Ranking antibody variants against the Mop domain of ModC

A lone glutamate stands out on the surface considered here, a negative charge among mostly small or nonpolar side chains. That surface belongs to the target, the Mop domain of the molybdenum import ATP-binding protein ModC from Albidiferax ferrireducens. The binder is an antibody Fv.

Target sequence: DTSILNILPASVLALSADGPGQVMVALEVGGSALLARITARSAHTLGLVPGLAVYAQIKGVAILG

Starting design: VH: EVQLVQSGAEVKKPGESLKISCKGSGYISDTDYFGWVRQMPGKGLEWMGLISPIFDVTEYSPSFQGQVTISADKSITTAYLQWSSLKASDTAMYYCARLNHTFRKADLSWGQGTLVTVSS VL: DIVMTQTPLSSPVTLGQPASISCRSSQSLRTAFRNNRLSWLQQRPGQPPRLLIYEASNRASGVPDRFSGSGAGTDFTLKISRVEAEDVGVYYCMQNRGQPNTFGGGTKVEIK

Backbone model:
Amino acid sequence: DTSILNILPASVLALSADGPGQVMVALEVGGSALLARITARSAHTLGLVPGLAVYAQIKGVAILG
Amino acid sequence: EVQLVQSGAEVKKPGESLKISCKGSGYISDTDYFGWVRQMPGKGLEWMGLISPIFDVTEYSPSFQGQVTISADKSITTAYLQWSSLKASDTAMYYCARLNHTFRKADLSWGQGTLVTVSS
Amino acid sequence: DIVMTQTPLSSPVTLGQPASISCRSSQSLRTAFRNNRLSWLQQRPGQPPRLLIYEASNRASGVPDRFSGSGAGTDFTLKISRVEAEDVGVYYCMQNRGQPNTFGGGTKVEIK
């Protein structure tokens, strides 16, 4: 079963703007790189900065603080 | 290309407040972060915290959490470091740094420093 | 916090001879993009820090090619192939792999 593995520890590698109100976030999850597009509001709410430890939900990518 | 100009030296007494500034010039991108670094007399460099003015995010090193306030004004590309009540142990050189992280490159530039002296 | 350990603390060097500075991190600084989030800084007497090397091995603009960085993961080295008088100062490694950013303790390079 993969349901227990759906939420994994991750680290933020980089952020950049990706169109109006959108942010591209590079994450490292389990040694692999993952790119996620999220809203700028979400980046602010989660306090995302490079080097930050977060949790990623692996279904469609979701970043959980 | 990006230049950081810090406010001038300060001589203060314990208990006084202080806000020092770091103004960036040139193009500031949304991947830029401003950081503050303390160097106590004769000592090494200590990272205090950083701010993304575009995303309005601040992160503090644990030993500085609650001891200082880092803030920014995006409209004038300026970062600030504030104390509500200075201590003699706050005597140090304070540098601002600008960090830019892309997936492939990192860039780092430094302000000239602001000397803060706190004495009776 | 990621601990950065530099050796030596002091490196007196005869003018024109090489110098080598080591930096060890308590955790790997390599990312999934295979880059290493390790920088080397130079601080000349009375001056702010200056970026020499980023991503472990890339010289910053304007840095002479006598400076080189190498290493990966947890072990990194800064080399100066022929020390000049202007190279006197303190050298720091810095990581930005994990929050908070942290520095090594510094290595003083001086002419003997």
């Amino acid at each position: 079963d993969t349901s227990i593995l759906n939420i994994l520890p991750a680290s933020v590698l980089a952020l950049s703007a990706d169109g109006p109100g959108q942010v591209m976030v590079a994450l490292e999850v389990g040694g692999s790189a993952l790119l996620a597009r999220i809203t700028a509001r979400s980046a602010h709410t989660l306090g995302l900065v490079p080097g930050l430890a977060v949790y990623a939900q692996i279904k469609g990518v979701a970043i959980l603080g | 290309e990006v230049q950081l100009v810090q406010s001038g030296a300060e001589v203060k007494k314990p208990g006084e407040s202080l806000k020092i500034s770091c103004k960036g010039s040139g193009y500031i991108s949304d991947t830029d972060y401003f950081g503050w670094v303390r160097q106590m007399p004769g000592k090494g460099l200590e990272w205090m915290g950083l701010i993304s003015p575009i995303f309005d995010v601040t992160e503090y090193s644990p030993s500085f959490q609650g001891q200082v306030t880092i803030s920014a004004d995006k409209s004038i590309t300026t970062a600030y470091l504030q104390w509500s009540s200075l201590k003699a142990s706050d005597t140090a050189m304070y540098y601002c740094a600008r960090l830019n992280h892309t997936f492939r490159k990192a860039d780092l530039s430094w302000g000239q420093g602001t000397l803060v002296t706190v004495s009776s | 916090d990621i601990v950065m350990t530099q050796t030596p603390l002091s490196s007196p060097v005869t003018l024109g001879q090489p110098a080598s500075i080591s930096c060890r991190s308590s955790q790997s600084l390599r990312t999934a993009f295979r880059n290493n989030r390790l920088s080397w800084l130079q601080q000349r007497p009375g001056q702010p820090p200056r970026l020499l090397i980023y991503e472990a091995s890339n010289r910053a603009s304007g840095v002479p090619d006598r400076f080189s960085g190498s290493g990966a993961g947890t072990d990194f080295t800064l080399k100066i192939s022929r020390v000049e008088a202007e190279d006197v100062g303190v050298y720091y490694c810095m990581q930005n792999r994990g929050q908070p950013n942290t520095f090594g303790g510094g290595t003083k390079v001086e002419i003997k």

All structures and binding outcomes here are computed, and none has been checked by experiment. Binder residues carry H: for the heavy chain or L: for the light chain, target residues have no prefix, and numbering runs sequentially along each chain. Each variant is built from, and compared with, the best design so far. At first that is the starting design, which cannot be placed confidently on the target.

The first variant changes H:Phe103 to Met in CDR-H3, with L:Arg30 to Asn and L:Phe33 to Ser in CDR-L1. The predicted consequence for complex formation is a loss. Two aromatic rings and a charge are removed, but neither design has a reliable pose from which to read a cause.

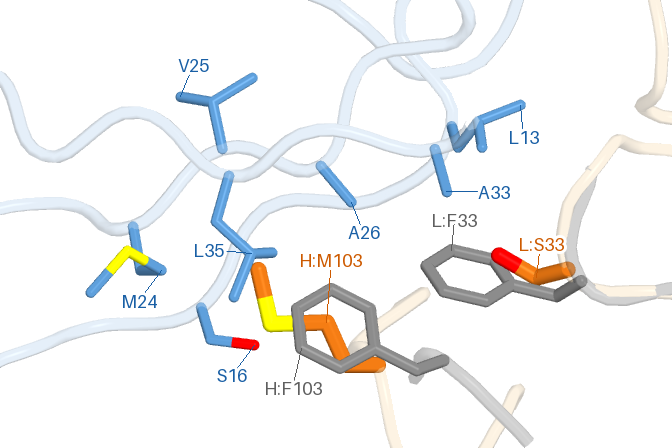
H:Phe103 to Met and L:Phe33 to Ser, with old side chains gray, new ones orange, and target residues including Leu13, Ala26 and Leu35 blue. Each close-up shows one of several predicted models, with close polar atoms joined by dashes; the text follows the consensus of the predictions, so the two can differ.

The next variant combines H:Phe55 to Thr in CDR-H2 with L:Thr31 to Lys and L:Arg37 to Phe in CDR-L1. The set is predicted to reduce affinity. The binder's placement remains uncertain, so contacts offer no explanation, and the starting design stays.

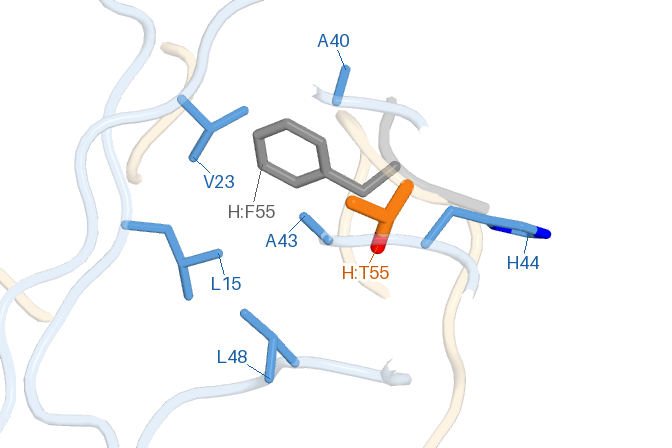
H:Phe55 to Thr, with target Leu15, Val23, Ala43 and His44.

With H:Phe103 to Val alone, the binder is expected to bind more strongly. A definite pose emerges, in which H:Val103 rests against Ala14. A compact nonpolar side chain may fit here more easily than a bulky ring. The substitution is carried forward.

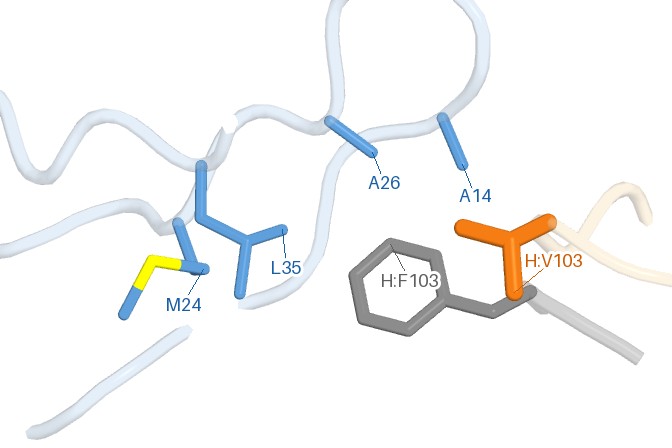
H:Phe103 to Val, with target Ala14, Met24, Ala26 and Leu35.

When H:Ile54 to Leu and H:Phe55 to Leu in CDR-H2 join H:His101 to Tyr in CDR-H3, the modelled interaction suffers. H:Leu55 meets the helix residues Ala40 and Ala43, whereas the phenylalanine lies on Leu15 and Val23. H:Tyr101 keeps the contact with Pro50, and H:Leu54, like the isoleucine, has no steady partner. In CDR-H1, H:Asp30 lets go of Ser16 and Ala17 while H:Thr31 and H:Tyr33 engage Leu15. The loss cannot be assigned to any one substitution.

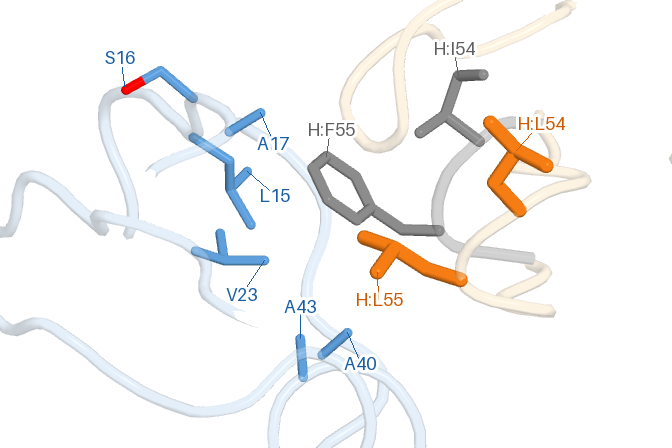
H:Phe55 to Leu and H:Ile54 to Leu, with target Leu15, Val23, Ala40 and Ala43.

The computed effect of L:Gln99 to Leu, in CDR-L3, is detrimental. The glutamine lies along Val49, Gly51 and Leu52, hydrogen bonds to the backbone of Pro50, and pairs its own backbone with that of Gly51. With leucine, the pose becomes unreliable. Its forked, nonpolar tip may suit this stretch of exposed backbone poorly.

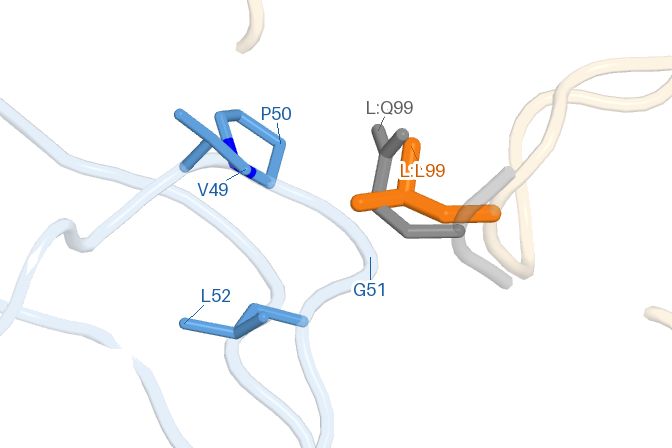
L:Gln99 to Leu, with target Val49, Pro50, Gly51 and Leu52.

Changing H:Glu59 to Val in CDR-H2 brings a predicted loss in binding. Either residue touches Val49, but H:Phe55 and H:Asp56 lose contacts with His44, and H:Val103 leaves Ala14. New contacts at Ala17 and Gly31 apparently do not compensate. A nonpolar partner on the target does not always call for a nonpolar residue on the binder.

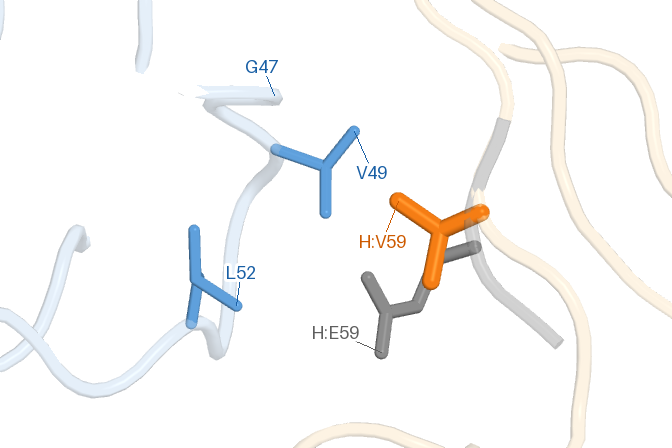
H:Glu59 to Val, with target Gly47, Val49 and Leu52.

Next, H:Thr31 to Asp in CDR-H1 accompanies H:Ile54 to Leu and H:His101 to Tyr. This combination is predicted to enhance affinity, and all three are kept. The contacts say little about why: H:Asp31 only grazes Leu15, much as the threonine does, H:Leu54 has no steady partner, H:Tyr101 stays on Pro50, and H:Val103 loses Ala14. The earlier set containing H:Leu54 and H:Tyr101 fares worse, so the residues that accompany them evidently matter.

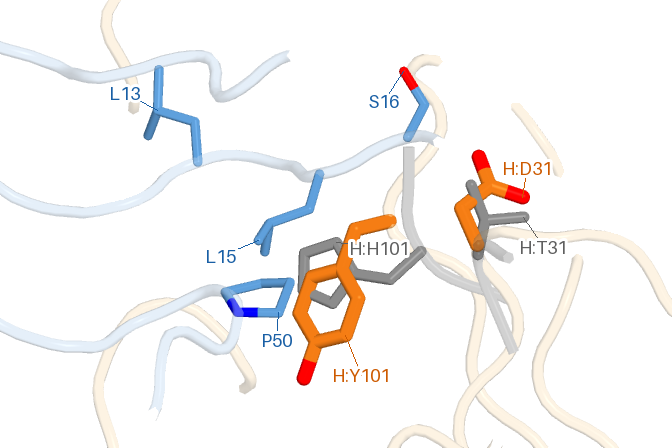
H:His101 to Tyr and H:Thr31 to Asp, with target Leu13, Leu15, Ser16 and Pro50.

The variant with L:Arg97 to Glu in CDR-L3 is expected to bind far less strongly than the best design so far. The arginine forms a salt bridge with Glu28, the site's lone glutamate, and a hydrogen bond to Ser11. After the charge reversal, no dependable pose remains, plausibly because an attraction has become a repulsion.

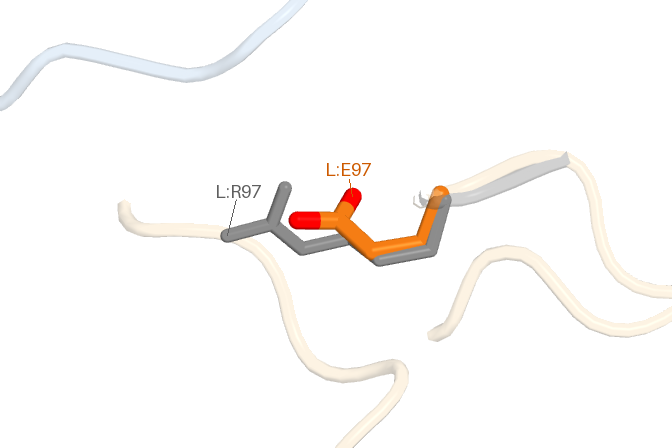
L:Arg97 to Glu, with the old binder laid onto the new pose and no target residue near enough to draw.

With H:Phe55 to Asn, the predicted interaction suffers. The ring covers Leu15, Ser16 and Val23, whereas asparagine turns to His44 and hydrogen bonds to the backbones of Ala43 and Leu48. H:Leu54 picks up Leu15 and Ser16, but H:Leu50 loses Val49, H:Asp30 loses Ala17, and H:Asp56 loses its bond to His44. The new hydrogen bonds seem not to repay the lost nonpolar packing.

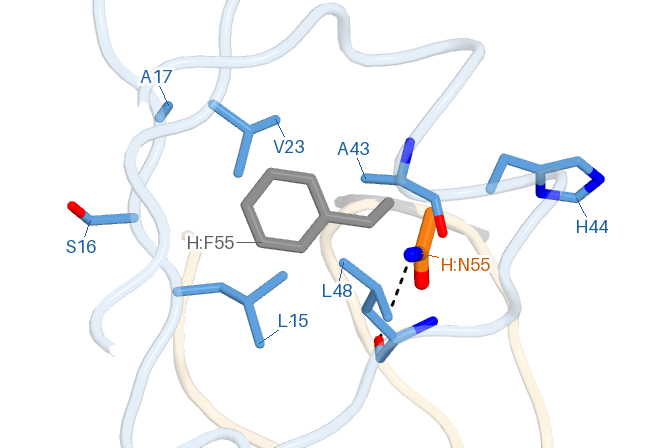
H:Phe55 to Asn, with target Leu15, Val23, Ala43, His44 and Leu48.

The joint effect of H:Phe55 to Leu, H:Val103 to Ile and L:Arg30 to Leu on modelled binding is slightly favorable. H:Leu55 trades the ring's contacts for Ala40 and Ala43, and its backbone hydrogen bonds to His44. H:Asp31 gains Ser16 as H:Asp30 leaves Ala17. The other two substituted positions have no steady target contact before or after. Leucine seems a reasonable match for two helix alanines, but it also appears in a losing variant, so the small gain belongs to the set. All three are carried forward.

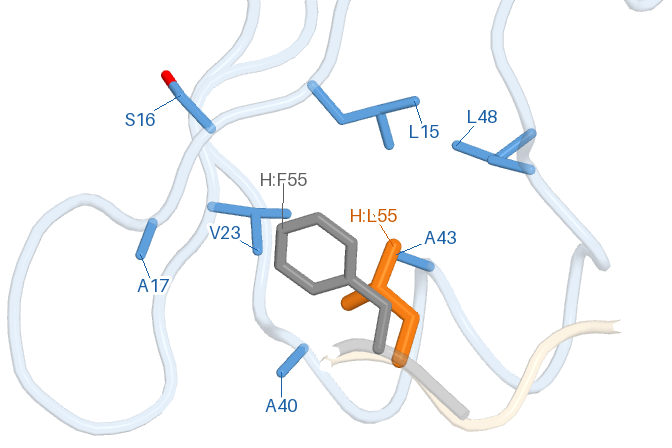
H:Phe55 to Leu, with target Leu15, Ser16, Val23, Ala40 and Ala43.

For L:Arg34 to Gly in CDR-L1, the computed consequence is a loss in binding. Neither residue consistently touches the target, so contacts do not explain it. One possibility is that glycine makes the loop too flexible.

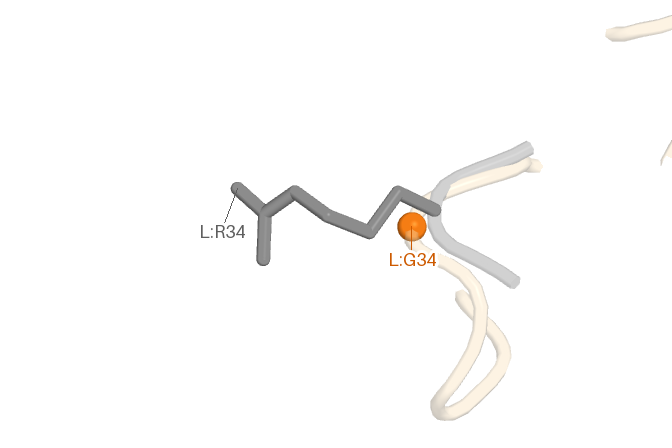
L:Arg34 to Gly, with no target residue close enough to show.

H:Leu54 to Phe is predicted to be affinity-reducing. In the best design so far, H:Leu54 rests on Ala17, and the larger ring reaches only that same residue. Although H:Ile103 gains a contact with Leu35, the added bulk may be awkward to accommodate. The leucine stays.

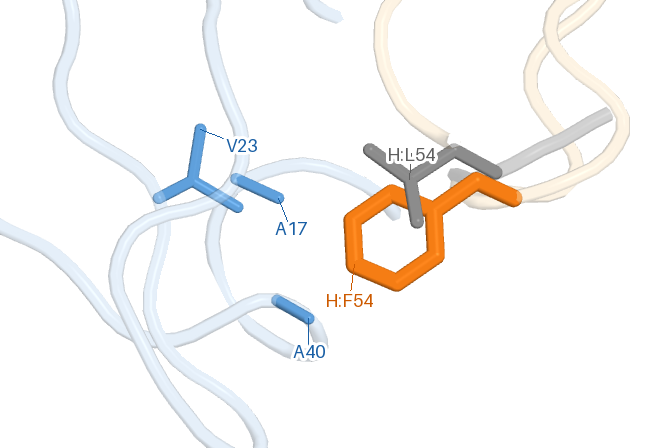
H:Leu54 to Phe, with target Ala17, Val23 and Ala40.

A variant carrying H:Val57 to Thr in CDR-H2, L:Ala32 to Ser in CDR-L1 and L:Gln99 to Leu is expected to bind far more weakly. It can no longer be placed with confidence. Beforehand, H:Val57 sits against His44, Gly47 and Val49, while L:Ala32 nestles against Glu28, Ser32 and Ala33. Hydroxyl groups may be costly in these snug spots, but L:Gln99 to Leu is already unfavorable alone, and the contributions cannot be separated.

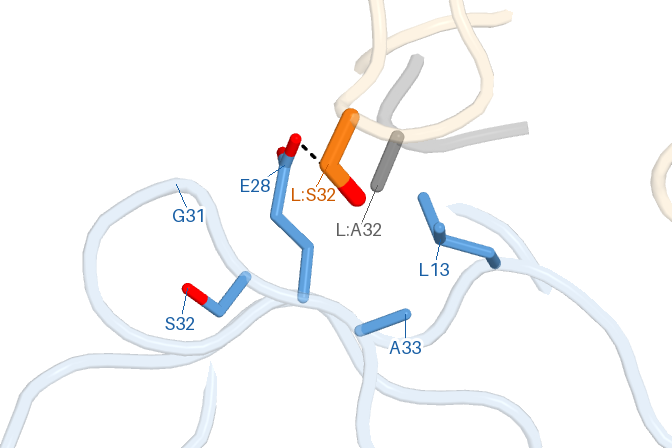
L:Ala32 to Ser, with target Leu13, Glu28, Ser32 and Ala33.

With H:Pro53 to Leu in CDR-H2, the modelled interaction benefits. Neither residue has a steady target contact, but neighboring H:Leu54 now reaches Ser16 and Val23 as well as Ala17, while H:Asp56 gives up its backbone hydrogen bond to His44. Proline restricts the backbone, so replacing it may let the loop settle more closely. The substitution is kept.

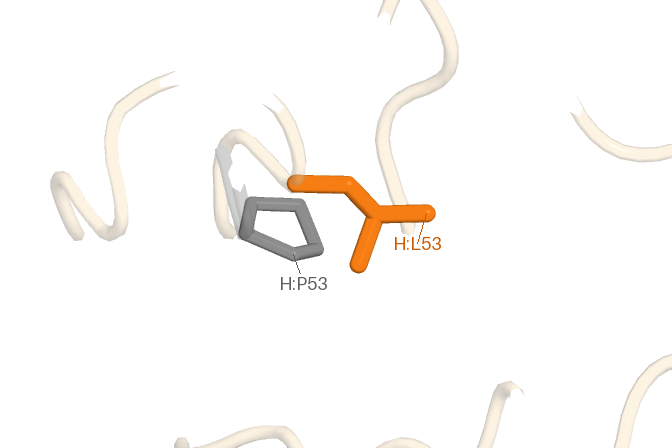
H:Pro53 to Leu, with no target residue within drawing range.

The predicted effect of L:Ala60 to Tyr in CDR-L2, together with L:Arg97 to Phe and L:Gln99 to Tyr, is strongly detrimental. The pose becomes uncertain. L:Ala60 has no regular partner on the target, so the likelier cause lies in CDR-L3, where rings replace both the arginine paired with Glu28 and the glutamine bonded to Pro50.

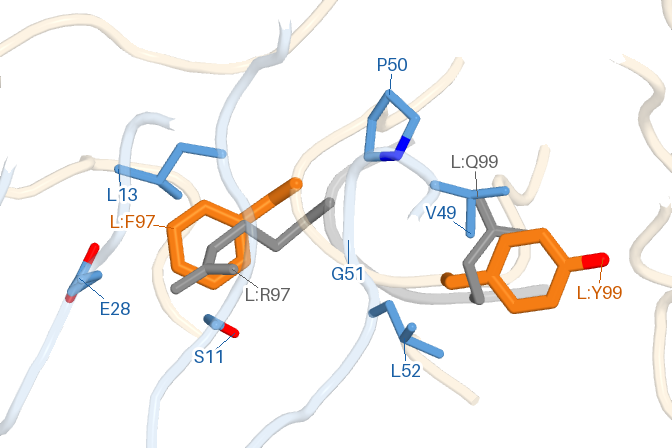
L:Gln99 to Tyr and L:Arg97 to Phe, with target Ser11, Glu28, Pro50 and Gly51.

L:Arg97 to Tyr on its own gives a predicted loss in complex formation. Tyrosine still hydrogen bonds to Glu28, but the salt bridge and the bond to Ser11 are gone. The penalty is milder than with glutamate, suggesting that a neutral donor does part of the job of a positive charge.

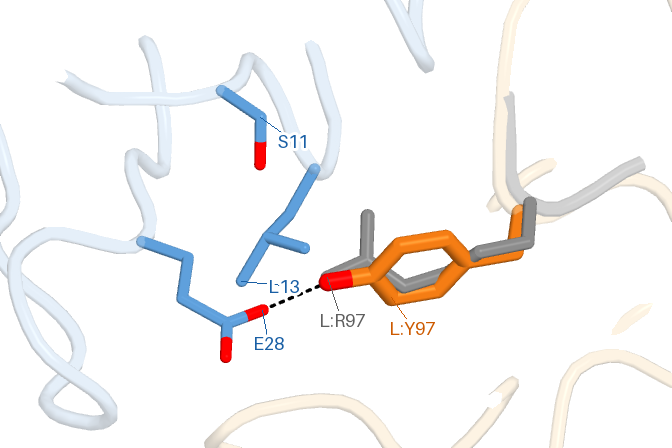
L:Arg97 to Tyr, with target Ser11, Leu13 and Glu28.

The combination of H:Asp31 to Leu, H:Leu54 to Val and L:Arg97 to Val is computed to reduce affinity sharply. No trustworthy pose survives. All three original residues touch the target: H:Asp31 at Ser16, H:Leu54 at Ser16, Ala17 and Val23, and L:Arg97 at Ser11 and Glu28. Losing the salt bridge fits the other L:Arg97 results, though the heavy chain substitutions may contribute.

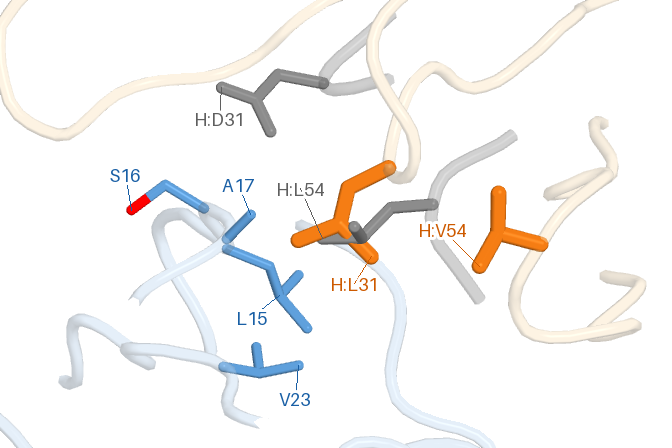
H:Asp31 to Leu and H:Leu54 to Val, with target Leu15, Ser16, Ala17 and Val23.

With H:Tyr33 to Trp in CDR-H1, L:Phe33 to Tyr in CDR-L1 and L:Gly98 to Gln in CDR-L3, the binder is expected to bind far less strongly. Locally, H:Trp33 adds Val49 to its Pro50 contact, L:Tyr33 keeps its packing and hydrogen bonds to the backbone of Leu34, and L:Gln98 only brushes Gly51, as the glycine does. However, H:Leu54 loses Ser16, Ala17 and Val23, even as H:Asp30 and H:Asp56 regain contacts. The larger side chains may shift the binder off that patch.

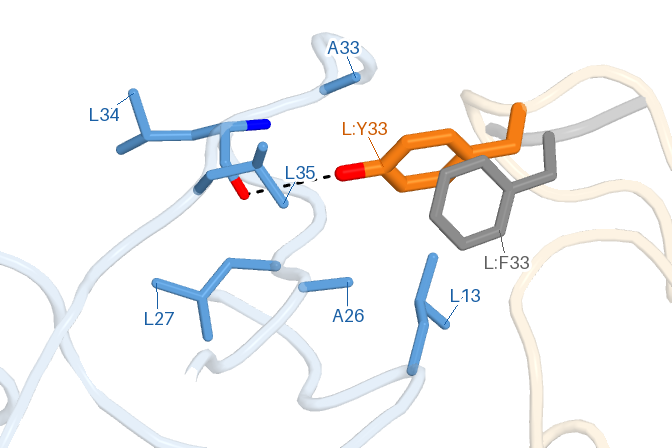
L:Phe33 to Tyr, with target Leu13, Ala26, Ala33 and Leu34.

With L:Gln99 to Val, the predicted interaction is essentially unaffected, and the glutamine is retained. Valine touches Gly51 but gives up Val49 and the glutamine's hydrogen bonds. Elsewhere H:Thr102 gains Ala14, while L:Phe33 loses Ala33 and L:Arg97 loses Ser11. The glutamine's bonds therefore seem dispensable, and leucine's poor showing may owe more to shape than to polarity.

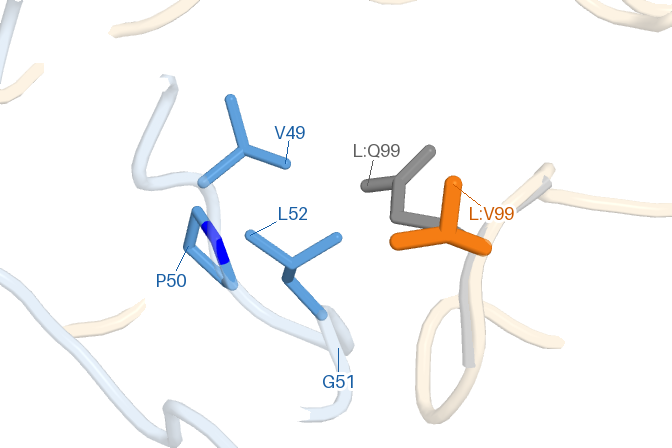
L:Gln99 to Val, with target Val49, Pro50, Gly51 and Leu52.

The best design overall is the variant that introduces H:Pro53 to Leu: VH: EVQLVQSGAEVKKPGESLKISCKGSGYISDDDYFGWVRQMPGKGLEWMGLISLLLDVTEYSPSFQGQVTISADKSITTAYLQWSSLKASDTAMYYCARLNYTIRKADLSWGQGTLVTVSS VL: DIVMTQTPLSSPVTLGQPASISCRSSQSLLTAFRNNRLSWLQQRPGQPPRLLIYEASNRASGVPDRFSGSGAGTDFTLKISRVEAEDVGVYYCMQNRGQPNTFGGGTKVEIK

Relative to the start, it also carries H:Thr31 to Asp, H:Ile54 to Leu, H:Phe55 to Leu, H:His101 to Tyr, H:Phe103 to Ile and L:Arg30 to Leu. Its predicted binding is far better than that of the starting design, although confidence in the modelled interface is only moderate.

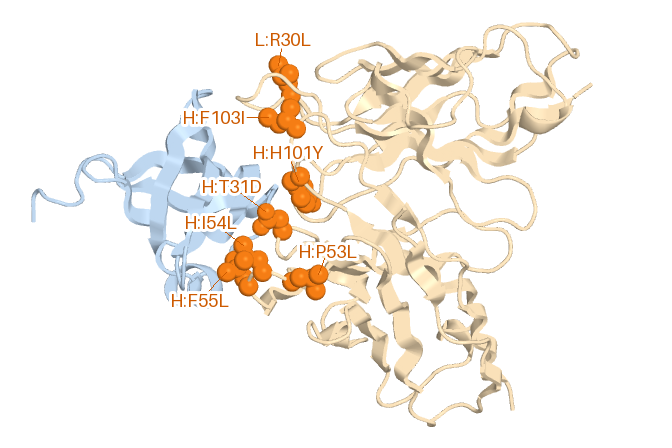
The whole final complex, with the target pale blue, the binder pale orange, and side chains that differ from the start as orange spheres.

Against this target, the predictions most clearly favor arginine at L:97, paired with Glu28 and Ser11. Nearby, the best design holds a small residue, L:Ala32, close against Glu28 and lays the L:Phe33 ring over Leu13, Ala26 and Ala33, with L:Thr31 and L:Arg37 also on Leu13. The loop around Val49 and Pro50 is met by aromatic H:Tyr33 and H:Tyr101, aliphatic H:Leu50 and H:Val57, and H:Glu59. At L:99, beside Gly51, glutamine and valine serve about equally.

In CDR-H2, the predictions favor leucines: one replacing proline at H:53, one at H:54 against Ser16, Ala17 and Val23, and, less certainly, one at H:55 against the helix. At H:103 they prefer an aliphatic side chain to phenylalanine. They argue against removing or reversing the charge at L:97, and against leucine at L:99, glycine at L:34, phenylalanine at H:54, asparagine at H:55 and valine at H:59. They also disfavor extra bulk or hydrogen bonds that come at the cost of packing elsewhere on this largely nonpolar surface.